The target was the biotin carboxyl carrier protein of a bacterial acetyl-CoA carboxylase, the subunit that ferries biotin between the enzyme's active sites. The site was a surface of strands and adjoining loops, where an exposed tryptophan and a hydrophobic patch lay among charged side chains.

Target sequence: MSEIRAPITGNVWKVLVGEGDAIEVDQMVAILESMKLEIPVESEHAGTVKKVLVRPDDVVTEGDVMVELG

Starting antibody Fv: VH: QVQLKQSGPGLVQPSQSLSITCTVSGFSLTDVLIHWVRQSPGKGLEWLGVIWSNGLKYYNTPFTSRLSINKDNSKSQVFFKMNSLQSNDTAIYYCARSLSWLPDYFDYWGQGTLVTVSA VL: DILLTQSPVILSVSPGERVSFSCRASQSVSNRLHWYQQRTNGSPRLLIKYATTLADGIPSRFSGSGSGTDFTLSINSVESEDIADYYCQQAYGAADTFGAGTKLELK

Computed backbone of the complex, before any changes:
Amino acid sequence: MSEIRAPITGNVWKVLVGEGDAIEVDQMVAILESMKLEIPVESEHAGTVKKVLVRPDDVVTEGDVMVELG
Amino acid sequence: QVQLKQSGPGLVQPSQSLSITCTVSGFSLTDVLIHWVRQSPGKGLEWLGVIWSNGLKYYNTPFTSRLSINKDNSKSQVFFKMNSLQSNDTAIYYCARSLSWLPDYFDYWGQGTLVTVSA
Amino acid sequence: DILLTQSPVILSVSPGERVSFSCRASQSVSNRLHWYQQRTNGSPRLLIKYATTLADGIPSRFSGSGSGTDFTLSINSVESEDIADYYCQQAYGAADTFGAGTKLELK
Repeated sequence: MSEIRAPITGNVWKVLVGEGDAIEVDQMVAILESMKLEIPVESEHAGTVKKVLVRPDDVVTEGDVMVELG
Repeated sequence: QVQLKQSGPGLVQPSQSLSITCTVSGFSLTDVLIHWVRQSPGKGLEWLGVIWSNGLKYYNTPFTSRLSINKDNSKSQVFFKMNSLQSNDTAIYYCARSLSWLPDYFDYWGQGTLVTVSA
Repeated sequence: DILLTQSPVILSVSPGERVSFSCRASQSVSNRLHWYQQRTNGSPRLLIKYATTLADGIPSRFSGSGSGTDFTLSINSVESEDIADYYCQQAYGAADTFGAGTKLELK
């Protein structure tokens, strides 16, 4: 089981994937906002989305799991 | 004054490509997102995709295989290209902006480009 | 995609009357719902952002309410310049979506 984690602390602006979606390496899965900057969250893994653990407006801390892949 | 001005031909033959240029003034493309939205009688308003202030792009799923959005910040121009048009792509196409820290809503819109795909 | 259902399709009113426009989302969009006006031959114009906040330059007779799945745009005293189509738009999901619109007419 692979995980996609927050690269930085920030607010979740967009979640671009849902359960069952196929994900490729380097695919953007979310956008965070930190200090008015747009921060892409990209997957280091290919896989199928098992769970999405974040919603728009959530605050995440660097390293938090955002997406689980199956 | 904030303005988005659209260019491009309105008549396109089937299976050809559509190209529209959105030229902006009154702000920098490095401070905004530029979205593309079309409006047709059959499907109403449809969000097509976006180019972010930093150049990242996101396309609505049905259009990922045939849509390309690019920009030239120094020329204040955003380029919309859609391939393989069919008759159901007949619509008014808009560019619209949002501020990069307020990406949810579109505060200024272009005048629209009517695109008709002939038989 | 998140479906936005607007009702009614057409509102017919006399000047000075209060009107309300409904937008219902197929799932919660929090407060990420925005309203636009489109006059004949015009581009959409932002009216309400984040469900309740008037956009710059919009007359105070316009107001918005709701959160989650049920949203309302209101005009407390309709003027002839308000004749237009009205659309809701959500920005909670990955792709933005719009309702099909409500047409405001004068009787």

All structures and binding outcomes described here were computed, and none was measured in an experiment. Numbering is sequential along each chain rather than by an antibody scheme; binder residues are marked VH or VL, and unmarked residues belong to the target.

In the starting model, VH W52, VH L56 and VH Y58 covered the patch around L16, M28 and I31, while VH S53 hydrogen-bonded to E38. VH P103 and VL R32 lay against W13, and the arginine also paired with D57. K14 was held by VL D96 and the backbone of CDR-L3.

The first design combined VH S53I and VH P103H, replacing the serine bonded to E38 and the proline on W13. It brought a predicted gain and became the current lead. Neither new side chain kept a steady contact, but VH S100 now bonded to E38, the VH W101 backbone bonded to W13, and VH W52 took over P40 from VH L56. VH W101 also left K36. The benefit probably came indirectly, through a resettling of CDR-H3.

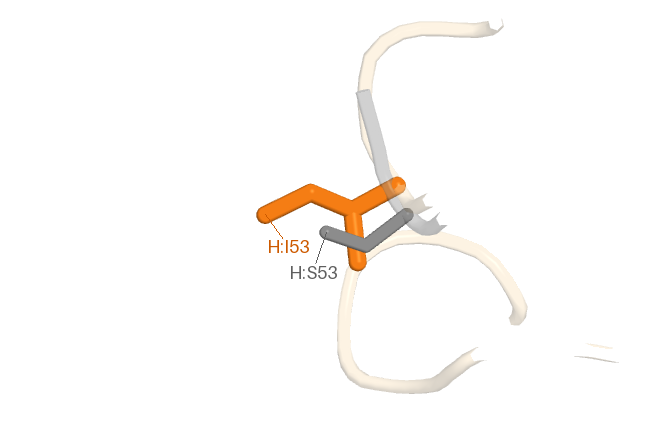
VH S53I, with the old binder laid onto the new pose, the old side chain gray and the new orange; target residues, blue in other close-ups, are too distant to appear. Dashes in these pictures mark polar contacts in a single prediction; some don't hold up in repeat predictions, and the text doesn't count them.

VH S100Y and VL Y50R then replaced the serine newly bonded to E38 and a tyrosine resting on W13. This design underperformed the current lead in silico. Neither replacement engaged the target steadily, and the pose shifted, taking VH W101 off K14 and M28 and VH W52 off P40. Crowding in CDR-H3 or the missing ring beside W13 could have been responsible.

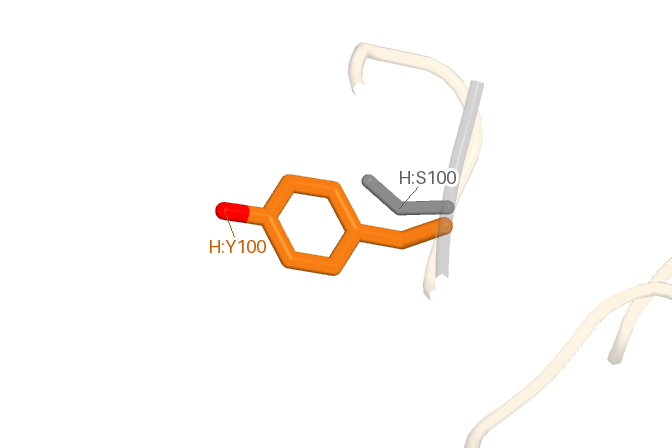
VH S100Y, with the old binder laid onto the new pose and no target residue near enough to draw.

The next design carried VH W52F, VH Y58K, VL A91V and VL Y92H. The old residues had touched, respectively, M28 and P40, L16, K14, and P56. The result was a predicted loss. VH F52 kept only M28, VH K58 traded packing on L16 for a bond to its backbone, and VH L56 left M28. VL V91 preserved the backbone bond to K14, while VL H92 lay on P56 without the tyrosine's hydrogen bond. Thinner coverage of the hydrophobic patch was a plausible cause.

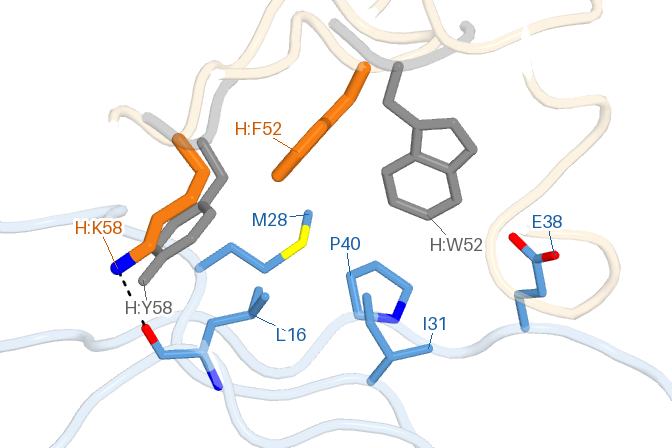
VH W52F and VH Y58K beside L16, M28, I31, E38 and P40.

VH S100T and VL Y92K altered the serine bonded to E38 and the tyrosine that covered P56 and bonded to its backbone. Together they were expected to hurt. The lysine stayed on P56 and formed a salt bridge with D57, but the threonine only grazed E38. The new charge pair apparently did not repay the lost hydrogen bonds or the added branch in CDR-H3.

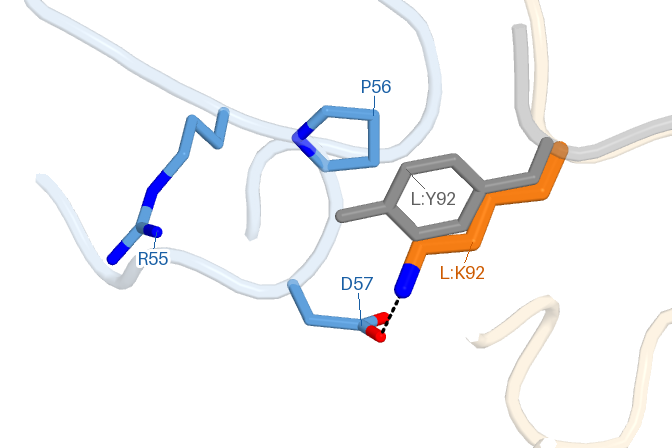
VL Y92K with R55, P56 and D57.

VH L56N, VH D104S, VL S30T and VL R32K came together. The leucine had covered M28, the aspartate and serine had brushed W13 and D57 respectively, and the arginine had gripped both W13 and D57. The set was predicted to be severely damaging. With no reliable pose, new contacts could not be read. Losing the arginine was one suspect, since lysine keeps its charge but lacks its flat, hydrogen-bonding guanidinium group.

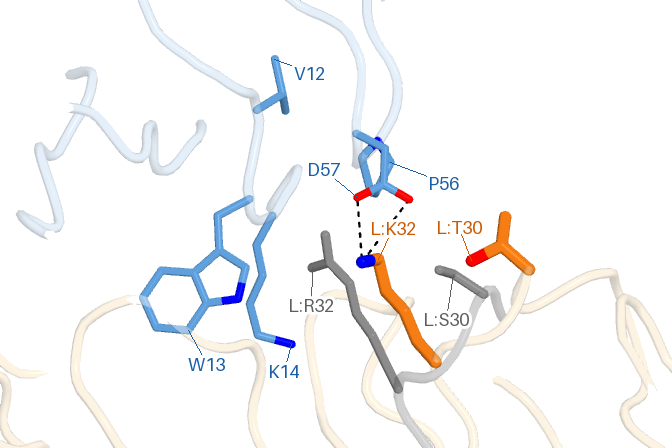
VL R32K and VL S30T near V12, W13, K14, P56 and D57.

VL Y92F alone removed the hydroxyl from the tyrosine that lay on P56 and bonded to its backbone. It was predicted to be tolerated, with no clear change, and was not carried forward. The ring stayed on P56, although the hydrogen bond disappeared and VL Y50 slipped off W13. The hydroxyl therefore seemed dispensable.

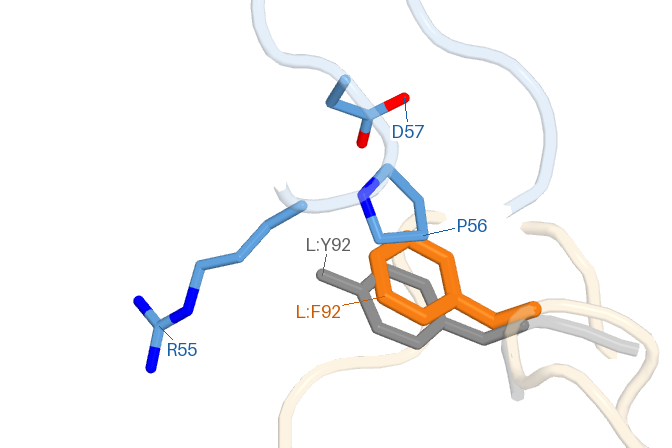
VL Y92F beside R55, P56 and D57.

VL A94E put a long acidic side chain where alanine had touched L16. The design ran level with the current lead in silico and was set aside. Glutamate reached V17 as well as L16, but added contact between a charged residue and hydrophobic ones may have been worth little.

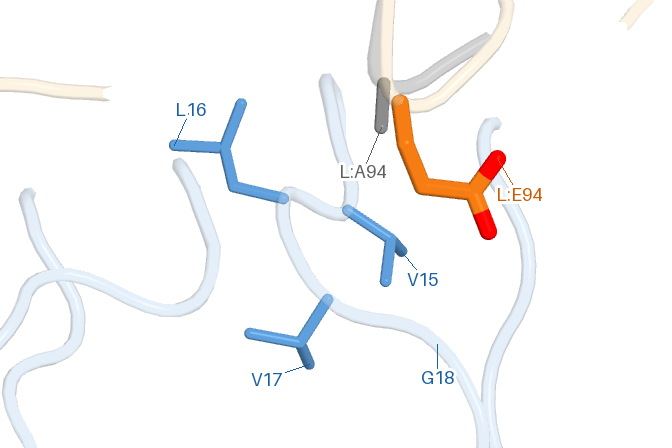
VL A94E alongside V15, L16, V17 and G18.

VH L56W enlarged the CDR-H2 residue lying on M28. The edit was predicted to be advantageous, and this design became the current lead. Tryptophan kept the same partner, so no new contact explained the gain; its broad ring may simply have covered the surface more fully.

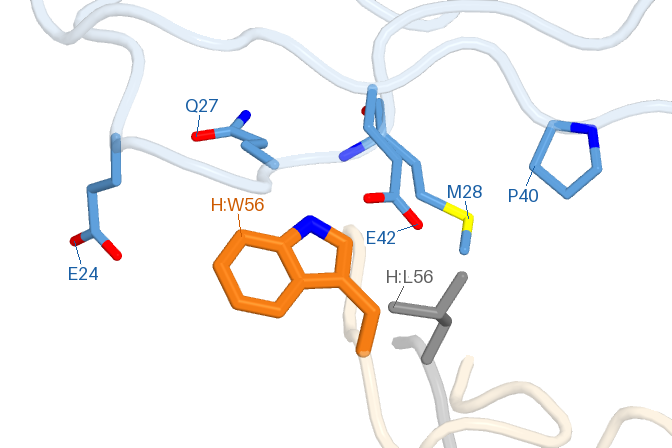
VH L56W among E24, Q27, M28, P40 and E42.

VH L102F, VL R32Y, VL Y92F and VL D96L followed. The leucine had nestled among W13, E33, K36 and E38, with a backbone bond to E38. VL R32 had held W13 and D57, VL Y92 had covered P56, and VL D96 had paired with K14. A large predicted loss resulted, and the complex could not be modelled with confidence. Since VL Y92F had been neutral alone, suspicion fell on the removed salt bridges and the bulkier ring in CDR-H3.

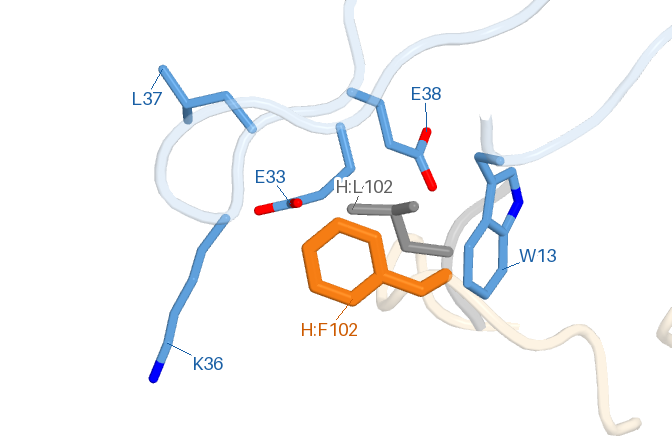
VH L102F with W13, E33, K36, L37 and E38.

VH L102I and VH D104Y changed that same leucine and the aspartate at the edge of W13. The pair underperformed badly in silico. Isoleucine touched W13, I31 and E38, and tyrosine reached K14, but VH W101 lost its backbone bond to W13 and its packing against K14 and L16. Unseating this tryptophan probably mattered, though neither edit could be blamed separately.

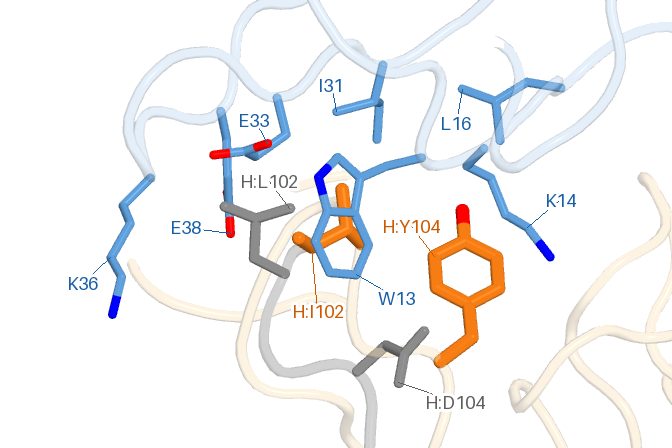
VH L102I and VH D104Y near W13, K14, L16, I31, E33, K36 and E38.

Another design joined VH W52D, VH I53R, VH S100G and VH D104Y. In the current lead, the tryptophan rested on M28, the isoleucine had no steady partner, and the serine and aspartate only skimmed E38 and W13 respectively. The design outperformed the current lead in silico and replaced it. VH R53 formed a salt bridge with E38 and VH Y104 lay against K14, while VH D52 and VH G100 hardly met the target. VH W56 left M28 and gained D26, and VH Y58 bonded to the M28 backbone. The smaller residues may have made room for the new charge pair, but no edit was isolated.

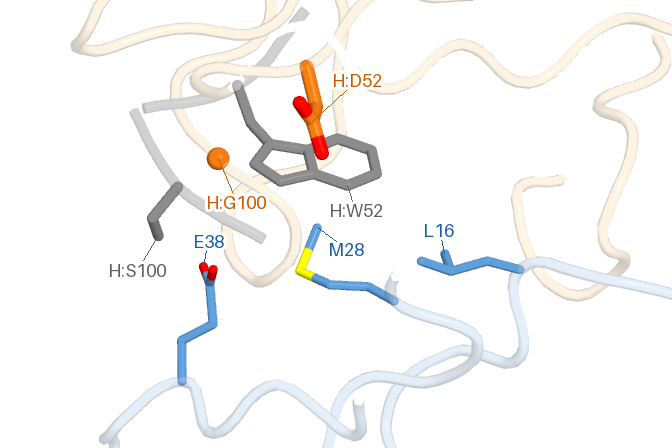
VH W52D and VH S100G with L16, M28 and E38.

VH L102I was next made alone, at a leucine that now touched W13, E33 and E38. It was expected to hurt. Isoleucine kept those partners and even added K36 and a backbone bond to E38. In CDR-H2, however, VH Y58 lost L16 and its bond to M28, while VH W56 moved from D26 to L16 and M28. Branching close to the backbone may have altered the loop's fit at the expense of its neighbours.

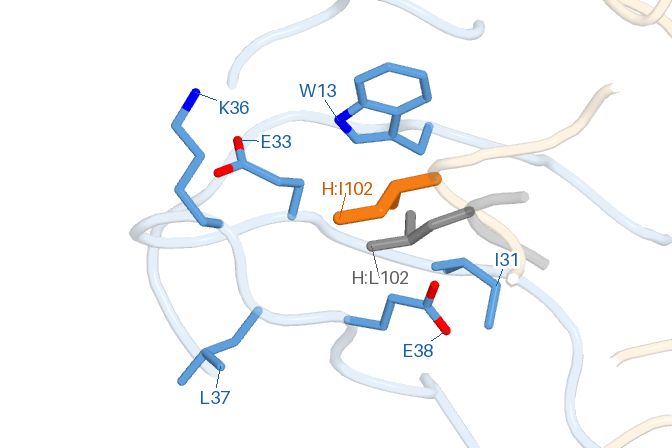
VH L102I among W13, I31, E33, K36, L37 and E38.

VH W56Q and VH G100Y replaced the tryptophan spread over E24, D26 and Q27 and the glycine close to E38. The predicted loss was large. Glutamine only brushed D26, Q27 and M28, and tyrosine gained no real hold on E38. The design seemed to remove bulk where it was useful and add it where it was not.

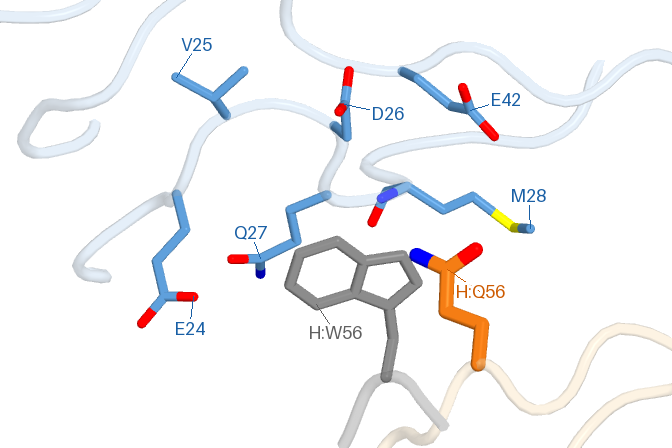
VH W56Q beside E24, V25, D26, Q27, M28 and E42.

VH R53Y, VH Y58W, VH Y104D and VL S30R were then combined. The arginine had paired with E38, VH Y58 had engaged L16, Q27 and the M28 backbone, VH Y104 had covered K14, and the serine had bonded to D57. These edits were predicted to be damaging. VH Y53 met E38 through packing and a hydrogen bond, VH W58 touched L16 and M28 without the backbone bond, and VH D104 left K14. A salt bridge from VL R30 to D57 and a restored bond from VL Y92 to P56 apparently failed to compensate.

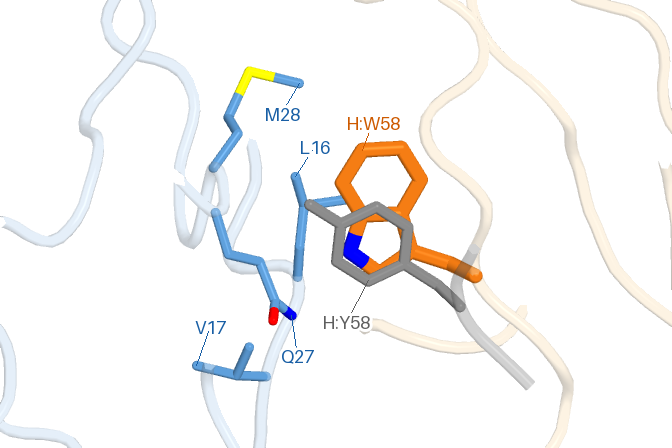
VH Y58W with L16, V17, Q27 and M28.

VH G100R placed a positive side chain where glycine had scarcely reached E38. It underperformed the current lead by a wide margin in silico. Arginine pressed against E38 without forming a salt bridge. VH W56 shifted from D26 to M28, VH Y58 lost its bond to M28, and VL Y50 left W13. The position probably had too little room for a large residue, even one of complementary charge.

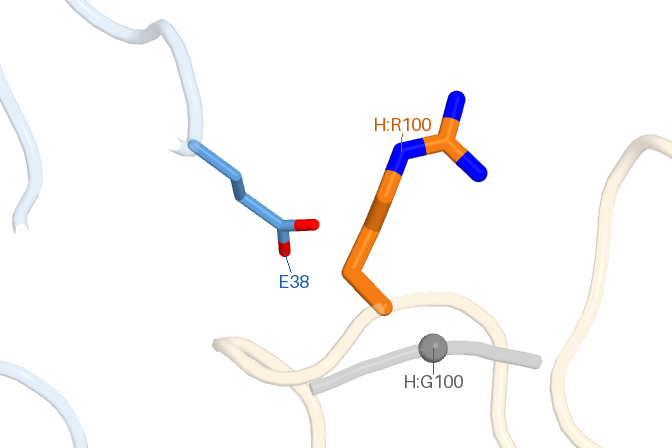
VH G100R next to E38.

VH W101R, VH Y104W, VL Y50V and VL A91V were introduced together. VH W101 had lain across K14, L16, M28, I31 and E38, with backbone bonds to W13 and E38. VH Y104 and VL A91 had engaged K14, and VL Y50 had touched W13. The combination was expected to hurt greatly, and it yielded no trustworthy pose. Putting a charge in place of the central tryptophan was a likely cause, although the other edits could have contributed.

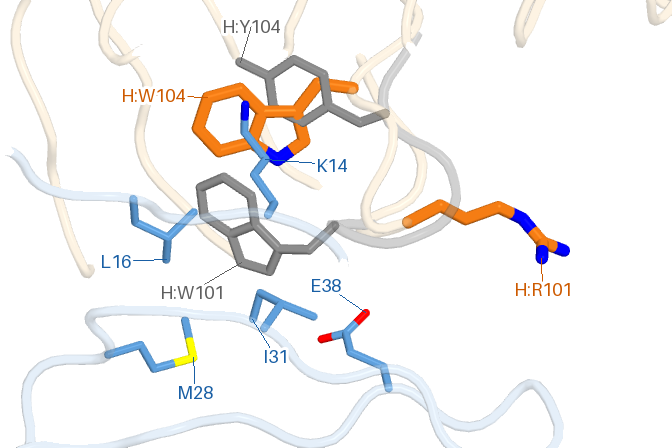
VH W101R and VH Y104W, laid onto the earlier design's pose, with K14, L16, M28, I31 and E38.

VH D52K and VH Y58H reversed a charge at the fringe of M28 and replaced the tyrosine that engaged L16, Q27 and the M28 backbone. A steep predicted loss followed. The binder's placement was too uncertain to show why. Histidine may have been too short to do the tyrosine's work, or lysine may have sat poorly beside the positive VH R53.

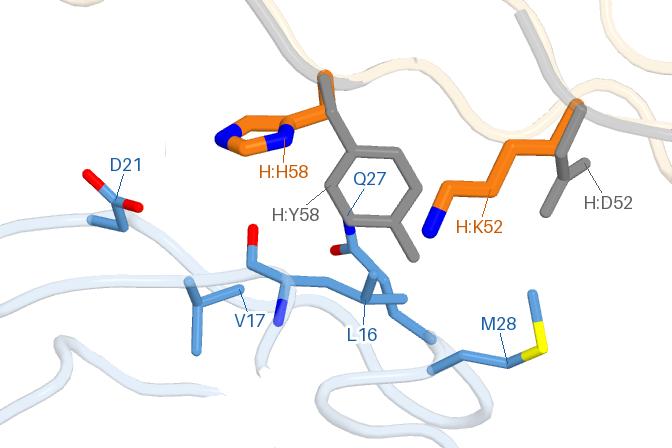
VH Y58H and VH D52K, laid onto the earlier design's pose, with L16, V17, D21, Q27 and M28.

VL Y50V, made alone, shortened the residue resting on W13. It was predicted to be damaging. Valine made no lasting contact with the target, which suggested that the aromatic ring supplied useful reach and surface, in keeping with the earlier failure of arginine to hold W13 from this position.

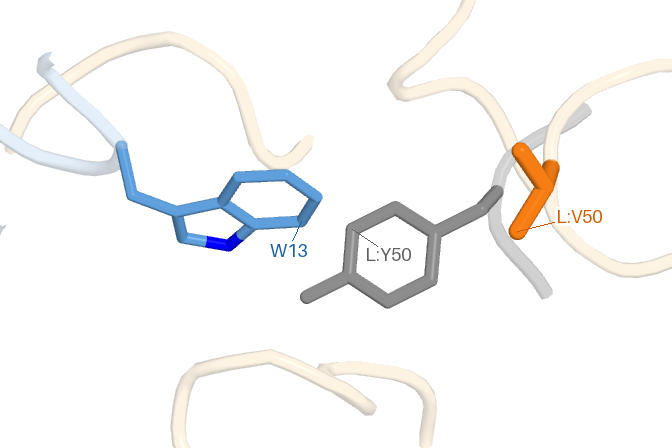
VL Y50V beside W13.

The best design overall was thus the one carrying VH W52D, VH S53R, VH L56W, VH S100G, VH P103H and VH D104Y, with VL unchanged. It far outperformed the start in silico, and its interface was modelled with confidence.

Final sequence: VH: QVQLKQSGPGLVQPSQSLSITCTVSGFSLTDVLIHWVRQSPGKGLEWLGVIDRNGWKYYNTPFTSRLSINKDNSKSQVFFKMNSLQSNDTAIYYCARSLGWLHYYFDYWGQGTLVTVSA VL: DILLTQSPVILSVSPGERVSFSCRASQSVSNRLHWYQQRTNGSPRLLIKYATTLADGIPSRFSGSGSGTDFTLSINSVESEDIADYYCQQAYGAADTFGAGTKLELK

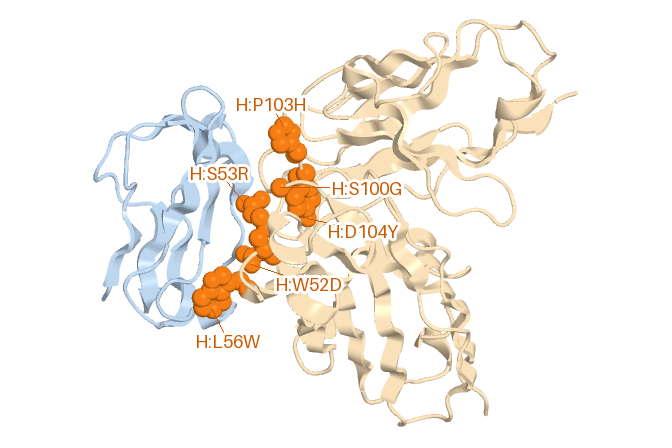
The whole final complex, with the target pale blue, the binder pale orange and side chains that differ from the start as orange spheres.

The predictions favored an interface centred on CDR-H3, with tryptophan at VH 101 across the L16, M28 and I31 patch, leucine rather than isoleucine at VH 102, and glycine at VH 100. Around this core they favored aromatic side chains: tryptophan at VH 56 over E24, D26 and Q27, and tyrosines at VH 58 on L16 and Q27, at VH 104 on K14, and at VL 50 on W13. Arginines at VH 53 and VL 32 matched E38 and D57, while the CDR-L3 backbone held K14. Single edits supported the choices at VH 56, VH 100, VH 102 and VL 50; the rest relied on modelled contacts and grouped edits. Phenylalanine at VL 92 and glutamate at VL 94 were tolerated without benefit.

The predictions disfavored bulk at VH 100, branching near the backbone at VH 102, and removal of the rings at VH 56 or VL 50. They also argued against pursuing an extra contact or salt bridge at the cost of contacts already made by the surrounding loops.